The target was a carrier domain-containing protein from Hymenobacter.

Target sequence: MKTDELQEQVFALVRKQVWHLRQPVLTPATHLTHDLGLDSVERVQLGIRLEYGLRIEIRDTEIGQWDTLADVLACVGRYLPAAAWPATLPLSHRQSA

Starting antibody Fv, with heavy (HC) and light (LC) chains each numbered sequentially: VH: EVQLQQSGPVLVKPGASVKISCKASGYTFTDFNMHWVRQSNGKSLEWIGRINPLLGSTSYKHNFKDKASLTVDKSSSTAYMELHSLTSEDSAVYYCARSDLDYWGQGTTLTVSS VL: QAVVTQESALTTSPGETVTLTCRSSTGAITRLDYANWVQEKPDHLFTGLIAGTSNRFPGVPARFSGSLIGDKAALTITGAQTEDEAIYFCALFYGGRWVFGGGTKLTVL

Structure prediction before any mutation:
């Protein structure tokens, strides 16, 4: 996945998360707390949305470290090659509902 | 230890306004949204709204948009809810709750008597 | 507008396992709904038990567990105790808002 395609997908998922807030134009410099006003619950929900949308499993401790959308992109980018594959699929602990 | 201390009970006449306080201690006030909830006469809990104490931004349930106004004072780590144009149907116990609903205030009983 | 539905009352005995459920009118509850459980004890004493489906808050006894079962969120008390007699609310979180269920009165006899 190209870097610009990753940013487009991630920002689409972020927009779904923040639909209830008056959201500005998103850039990598956009701050989760200071610009988007996300608290800890909303950050965890964003993390879950990214896991579902991108078929990856993000460590909870990494979600807590995010300051900007650039941090989100960098974090997600570390997981994508693993999520793009296979048959053995236990990256997300069985996304049952 | 996290504590949310609310102002005491209030008795008012219909048409009045009241301001309920919620003083936070034991954590960084601006790190968590503050939610406001009411419980009417043994009925279920009803979410009123929330405020981001860092940014001052608010969100309200539709039926509370004109009823409630949420503010904060960062310097005293205190959240406020002002309730307007009170009627007897607004009589309830009102709570502040930190986001994630882990810690709640002790409740403020509002009685609106005709 | 989502309606969150819980059993109105349940009765159990000390040492028994009891499960309280929470259903959304909009469909199956998933991890995205961020289901929380809150306990109300006499004199309006509210405390959080479970965050985000299954995560116990610090200090919550291990006998309390949260999960998803079918389309519902569930709170299971394994080995109920007399002090667990309380009202239990589930809450779903989306769009920055909490939607509360009607609460389940648990009686422990």
């Amino acid at each position: 996945m190209k870097t610009d395609e990753l940013q487009e997908q991630v920002f689409a998922l972020v927009r779904k998360q923040v639909w209830h807030l008056r959201q500005p134009v998103l850039t990598p410099a956009t701050h989760l707390t200071h610009d988007l006003g996300l608290d800890s619950v909303e950050r965890v929900q964003l993390g879950i949305r990214l896991e579902y949308g991108l078929r990856i499993e993000i460590r909870d401790t990494e979600i807590g470290q995010w300051d900007t959308l650039a941090d989100v992109l960098a974090c997600v980018g570390r997981y994508l090659p693993a999520a793009a594959w296979p048959a053995t699929l236990p990256l997300s602990h069985r996304q049952s509902a | 230890e996290v504590q949310l201390q609310q102002s005491g009970p209030v008795l008012v006449k219909p048409g009045a306004s009241v301001k309920i306080s919620c003083k936070a201690s034991g954590y960084t006030f601006t790190d968590f949204n503050m939610h406001w909830v009411r419980q009417s006469n043994g009925k279920s809990l009803e979410w009123i709204g929330r405020i981001n104490p860092l940014l001052g931004s608010t969100s309200y349930k539709h039926n509370f948009k004109d009823k409630a106004s949420l503010t904060v004072d960062k310097s005293s780590s205190t959240a406020y809810m002002e309730l307007h144009s009170l009627t007897s149907e607004d009589s309830a116990v009102y709570y502040c709750a930190r986001s994630d609903l882990d810690y709640w205030g002790q409740g403020t009983t509002l009685t609106v008597s005709s | 507008q989502a309606v969150v539905t819980q059993e109105s009352a349940l009765t159990t005995s000390p040492g028994e396992t009891v499960t309280l459920t929470c259903r959304s009118s909009t469909g199956a509850i998933t991890r995205l709904d961020y289901a929380n459980w809150v306990q109300e004890k006499p004199d309006h004493l509210f405390t959080g038990l479970i965050a985000g489906t299954s995560n116990r808050f610090p200090g919550v006894p291990a006998r309390f567990s949260g999960s998803l079962i079918g389309d519902k969120a569930a709170l299971t008390i394994t080995g109920a105790q007399t002090e667990d007699e309380a009202i239990y609310f589930c809450a779903l979180f989306y769009g920055g808002r909490w939607v509360f269920g009607g609460g389940t009165k648990l009686t422990v006899l």

All structures and binding effects described here are model predictions, and experiments might show otherwise.

The first design introduced LC R31P into CDR-L1 of the starting antibody, which served as the template. The arginine had lain against target I48 and formed a salt bridge with target E51. Predicted binding was greatly reduced. Proline touched only target Y52, which the neighbouring LC L32 no longer reached. Losing the charge pair probably mattered, and the rigid ring may also have distorted the loop.

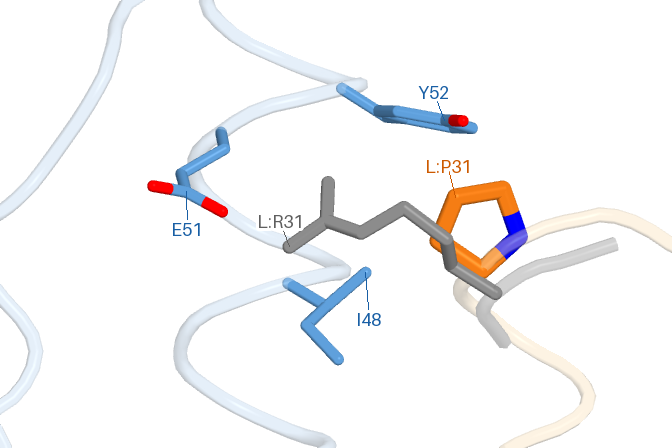
LC R31P near target I48, E51 and Y52, with the old side chain in gray, the new one in orange and target residues in blue. Each close-up shows one of several predicted models, with close polar atoms joined by dashes; a bond that most other predictions lack is treated as absent in the text.

LC L32Y altered the adjacent leucine, which rested on target I48, R49 and Y52 and hydrogen-bonded to target Q45 through its backbone. This design was expected to be a much weaker binder. It could not be placed reliably on the target, perhaps because a long, rigid ring did not fit where leucine had sat against the helix.

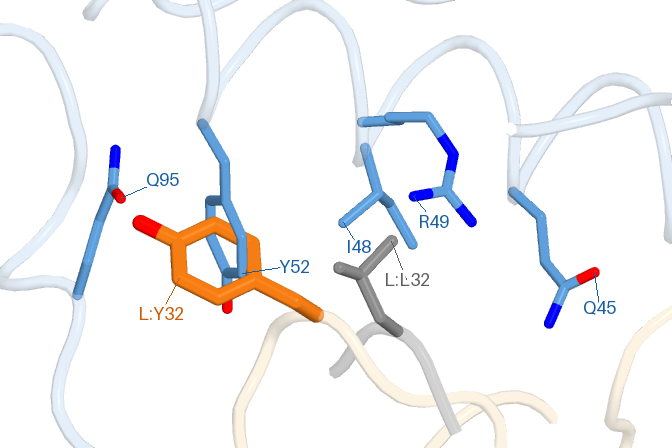
LC L32Y overlaid on the template's pose, with target Q45, I48, R49 and Y52.

Further along CDR-L1, LC D33S replaced an aspartate that only grazed target Q45. The predicted effect was strongly negative. Serine made no lasting contact, and LC L32 lost target Y52, although HC D100 gained a hydrogen bond to target S40. These shifts hardly explained so large an effect; the aspartate may have helped to shape the loop.

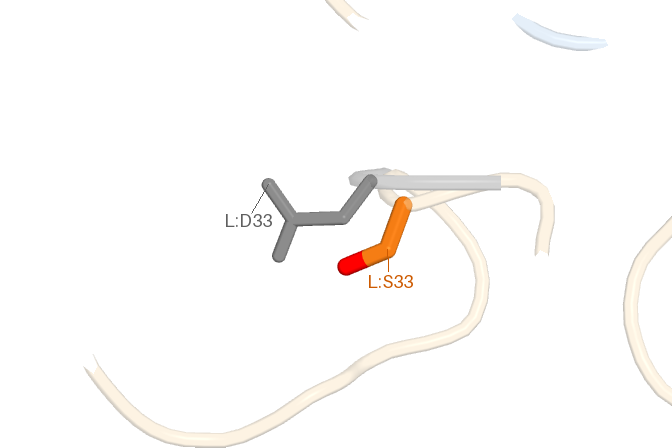
LC D33S, with no target residue close enough to be drawn.

In CDR-L3, LC G95E added a side chain where glycine had scarcely met target W19 and H20. Predicted binding was improved, and this design became the template. Glutamate lay against both residues, hydrogen-bonding to W19 and making a backbone hydrogen bond with H20. Its length and polar tip apparently let it engage a target loop that glycine had left almost unused.

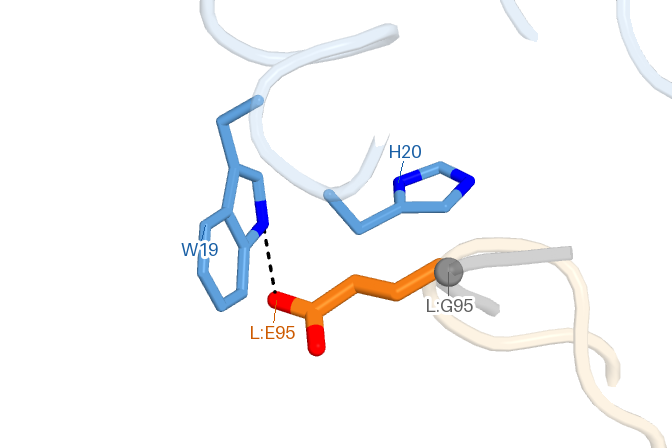
LC G95E beside target W19 and H20.

The next design combined HC D31S in CDR-H1 with LC Y34L in CDR-L1. The aspartate had brushed target D39 and S40, while the tyrosine had covered target V41 and V44. Together the changes were expected to enhance affinity, and both were carried into the template. Serine remained peripheral, leucine settled against target Q45, and HC F32 gained contact with target S40. Removing a negative charge near target D39 may have helped, as may the smaller side chain at LC 34, but neither change was tested alone.

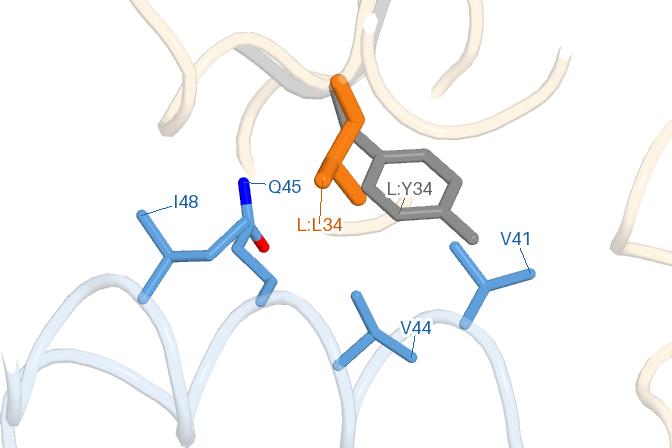
LC Y34L with target V41, V44, Q45 and I48.

LC L34F then put an aromatic ring in place of the leucine that touched target Q45. The result was expected to be a weaker binder, and leucine was kept. Phenylalanine reached target V41, V44 and I48 instead, while HC F32 lost target S40. A ring here, like the original tyrosine, may have seated the antibody less well despite covering more hydrophobic residues.

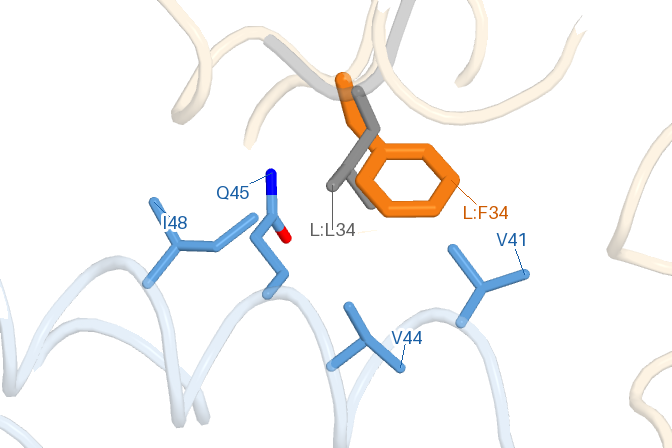
LC L34F among target V41, V44, Q45 and I48.

In CDR-H2, HC R50I exchanged an arginine that had no persistent contact with the target. Predicted binding was reduced. Isoleucine made no such contact either, and HC F32 again parted from target S40. Any role for the arginine was probably indirect, such as supporting nearby loops or offering positive charge towards an acidic patch.

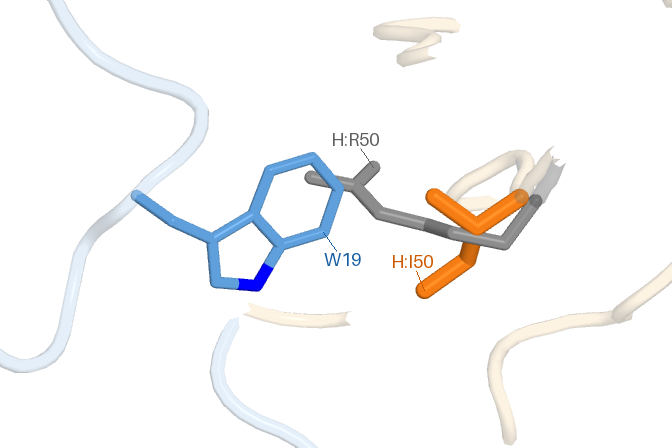
HC R50I near target W19, with the template overlaid on the new pose.

LC L32T shortened the leucine that, in this template, lay on target I48 and R49 and made a backbone hydrogen bond to target Q45. The change was expected to reduce affinity sharply. Threonine kept that bond and touched target I48 and Y52, but lost R49, and the backbone bond from LC R31 to target Y52 disappeared. A short, polar side chain branched close to the backbone seemed unable to fill the space as leucine had.

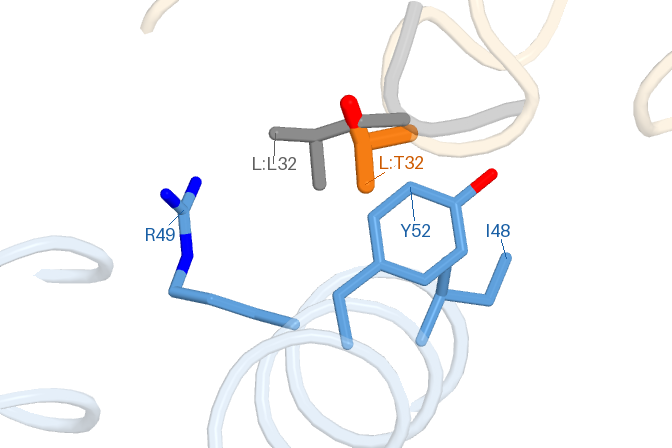
LC L32T with target I48, R49 and Y52, the template overlaid on the new pose.

Two acidic residues were replaced together in HC D100N and LC E95I. The aspartate, in CDR-H3, had hydrogen-bonded to target S40 and leaned on target V41; the glutamate had rested on target W19. The predicted effect was negative. The contacts with V41 and W19 survived, but target S40 lost both the hydrogen bond and its contact with HC F32. That loosening offered a plausible cause, though the cost could not be divided between the changes.

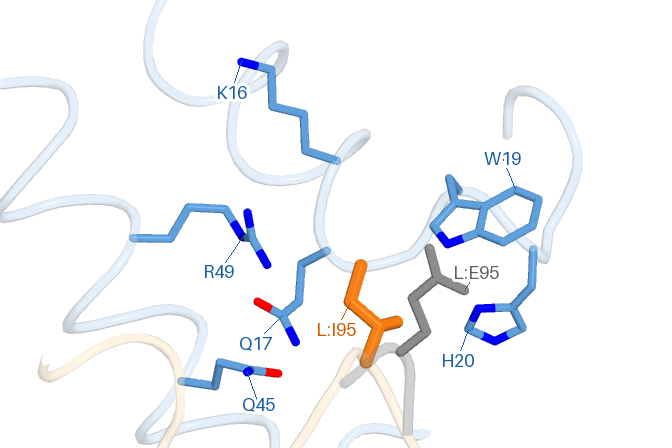
LC E95I with target K16, Q17, W19, H20, Q45 and R49.

HC L55N placed a polar residue in CDR-H2, where leucine had only skimmed target T33, H34 and G37. Predicted binding was essentially unchanged, and the template stayed as it was. Asparagine kept just a faint contact with target G37, suggesting that neither side chain contributed much at this edge of the interface.

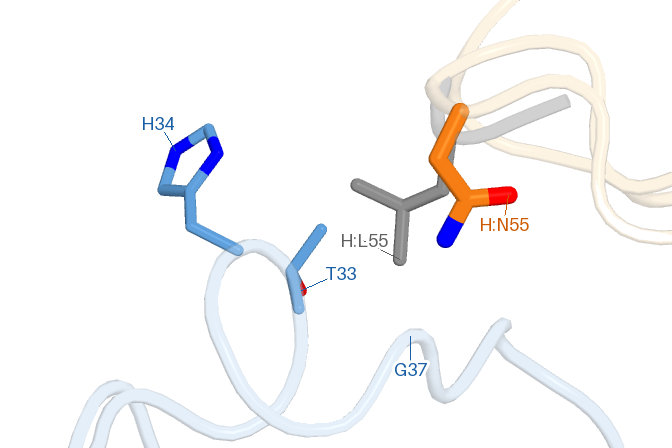
HC L55N near target T33, H34 and G37.

HC S99D, in CDR-H3, was paired with LC R31P. The serine had hydrogen-bonded to target D39, and the arginine had engaged target I48, E51 and, through its backbone, Y52. This combination was expected to be a far weaker binder. No dependable binding pose emerged. An aspartate facing target D39 would probably be repelled, but the proline had already been very costly in predictions on its own, so the aspartate's share was unknown.

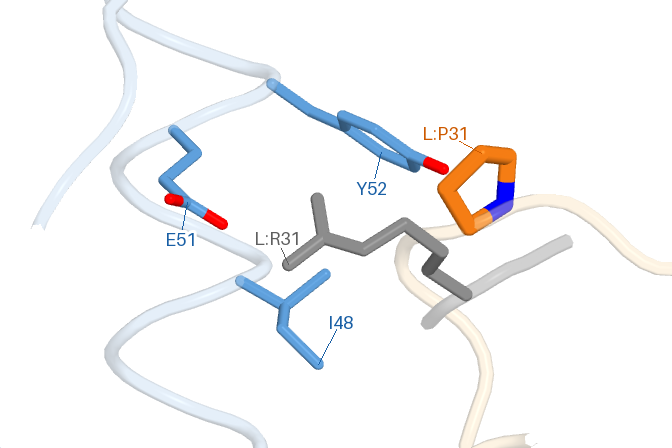
LC R31P overlaid on the template's pose, with target I48, E51 and Y52.

Back in CDR-H2, HC N52T replaced an asparagine that hydrogen-bonded to the backbone of target G37. The change was expected to reduce affinity. Threonine made only glancing contact with G37, and HC F32 came away from target S40. Although a hydroxyl can form hydrogen bonds, this one probably lacked the reach of the asparagine amide.

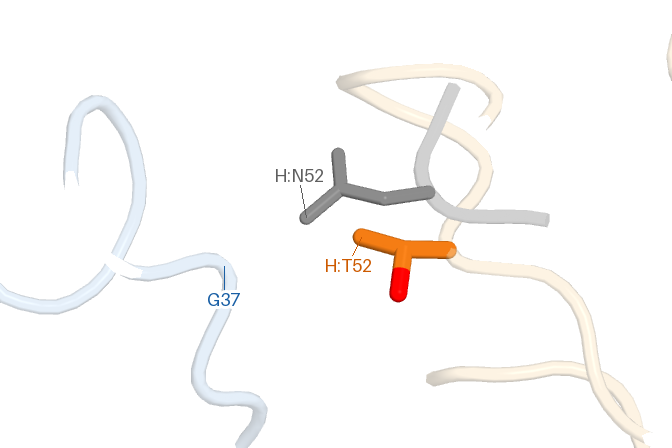
HC N52T beside target G37.

HC S99T added a methyl group to the serine that bonded to target D39. Predicted binding was reduced. Threonine preserved the hydrogen bond and also pressed against target D39 and V41, yet the contact between HC F32 and target S40 was lost. The added bulk may have nudged the target away from CDR-H1, outweighing the new local contacts.

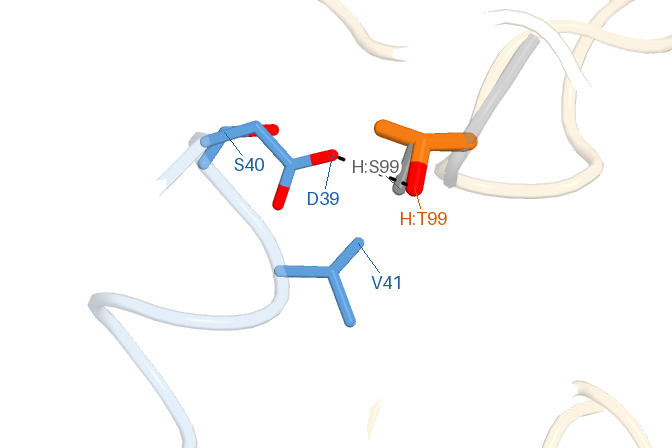
HC S99T with target D39, S40 and V41.

LC L32Y was then made in the current template, where the leucine contacted target I48 and R49 and bonded through its backbone to target Q45. The predicted effect was strongly negative. As before, the antibody found no reliable placement, which suggested that the intervening changes had done nothing to accommodate a tyrosine here.

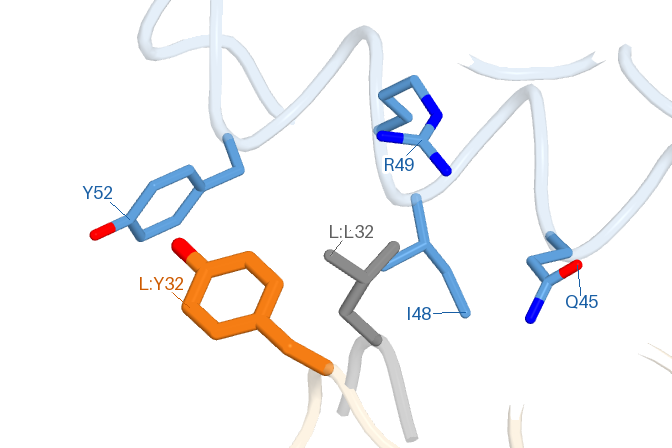
LC L32Y with target Q45, I48, R49 and Y52.

Another design joined HC S99H to LC L32N, altering both the serine bonded to target D39 and the leucine at target Q45, I48 and R49. Predicted binding was severely reduced. The arrangement of the complex was too uncertain to assign contacts. Histidine may have crowded the serine's site, and asparagine offered a polar group where hydrophobic contact had been; either or both could have been responsible.

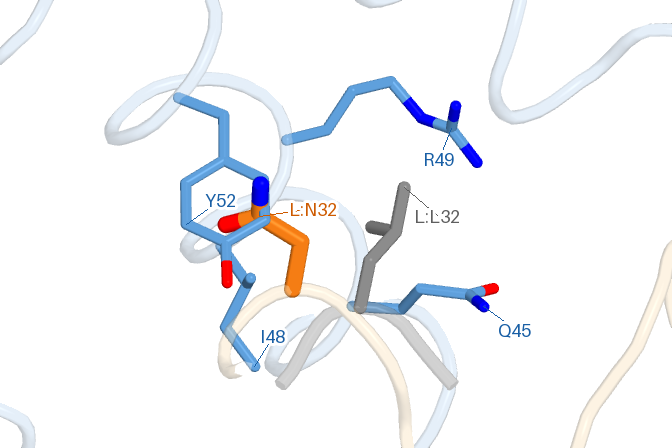
LC L32N overlaid on the template's pose, with target Q45, I48, R49 and Y52.

LC L32V and LC L34H changed both CDR-L1 leucines, the first lying on target I48 and R49 with a backbone bond to Q45, and the second touching target Q45. The pair was expected to reduce affinity greatly. No trustworthy pose was obtained. Valine shared the short, branched shape of threonine, and histidine returned a ring to LC 34, so both resembled earlier unfavourable changes, although their effects were not separated.

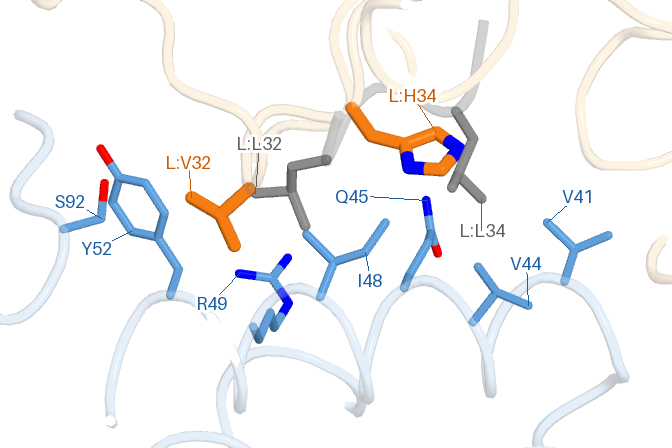
LC L32V and LC L34H with target V41, V44, Q45, I48, R49 and Y52.

In CDR-H1, HC F32K replaced the phenylalanine that rested against target S40. This design was expected to be a stronger binder and became the template. Lysine hydrogen-bonded to S40, while HC D100 gave up its own bond to that residue. A flexible, polar side chain probably suited the serine better than a ring did, and its positive charge may have complemented nearby target D39, though no salt bridge was seen.

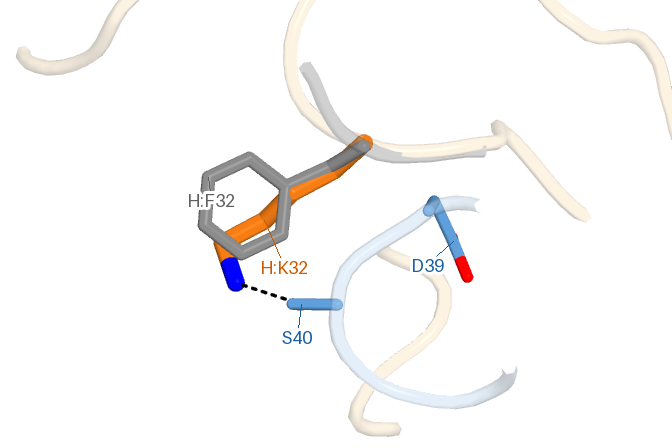
HC F32K beside target D39 and S40.

LC F93I altered a CDR-L3 phenylalanine that spanned target V41, E42 and Q45 and made a backbone hydrogen bond to Q45. Predicted binding was much reduced, so phenylalanine was retained. Isoleucine only brushed V41 and Q45, and the hydrogen bond was gone, although LC L32 gained packing against target Q45. Hydrophobicity alone was apparently insufficient without the breadth of the ring.

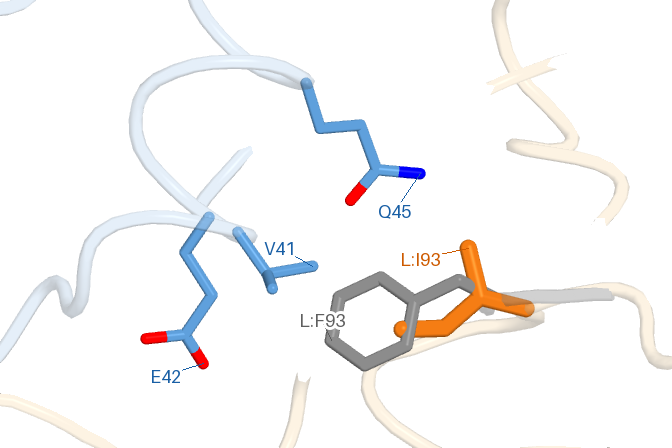
LC F93I with target V41, E42 and Q45.

The best design overall carried HC D31S, HC F32K, LC Y34L and LC G95E. It was expected to be a much stronger binder than the starting antibody, and its interface was modelled with confidence.

Final sequence: VH: EVQLQQSGPVLVKPGASVKISCKASGYTFTSKNMHWVRQSNGKSLEWIGRINPLLGSTSYKHNFKDKASLTVDKSSSTAYMELHSLTSEDSAVYYCARSDLDYWGQGTTLTVSS VL: QAVVTQESALTTSPGETVTLTCRSSTGAITRLDLANWVQEKPDHLFTGLIAGTSNRFPGVPARFSGSLIGDKAALTITGAQTEDEAIYFCALFYEGRWVFGGGTKLTVL

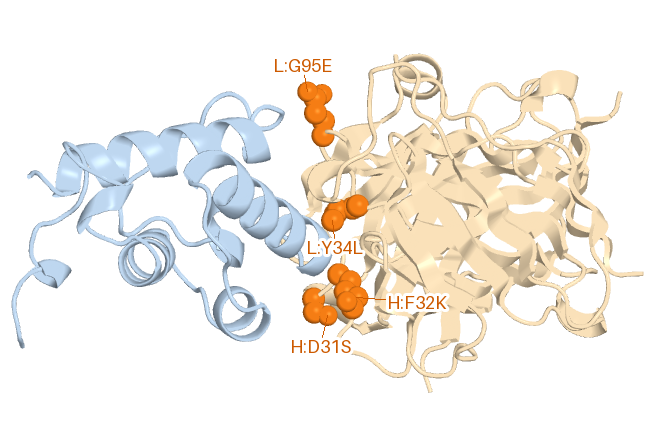
The final complex, with the target in pale blue, the antibody in pale orange and side chains that differ from the start as orange spheres.

Taken together, the predictions favoured close shape matching along the target helix from V41 to Y52. The light chain supplied it with an aromatic ring at LC 93 over target V41, E42 and Q45, leucine at LC 32 against target I48, R49 and Y52, and arginine at LC 31 paired with target E51. Leucine was preferred to phenylalanine at LC 34, and glutamate to glycine at LC 95, beside target W19.

Around target G37 to S40, the predictions favoured well-placed polar groups: asparagine at HC 52 for the G37 backbone, a small serine at HC 99 for D39, and lysine at HC 32 for S40. HC N33, never varied, bonded to target D39 and E42, while HC D100 lay against target V41. HC 55 tolerated either leucine or asparagine.

The changes to avoid, on these predictions, were proline at LC 31, aromatic, shorter or polar replacements at LC 32, loss of the ring at LC 93 and added bulk at HC 99. LC D33 and HC R50 were also best retained, even though they made little or no direct contact with the target.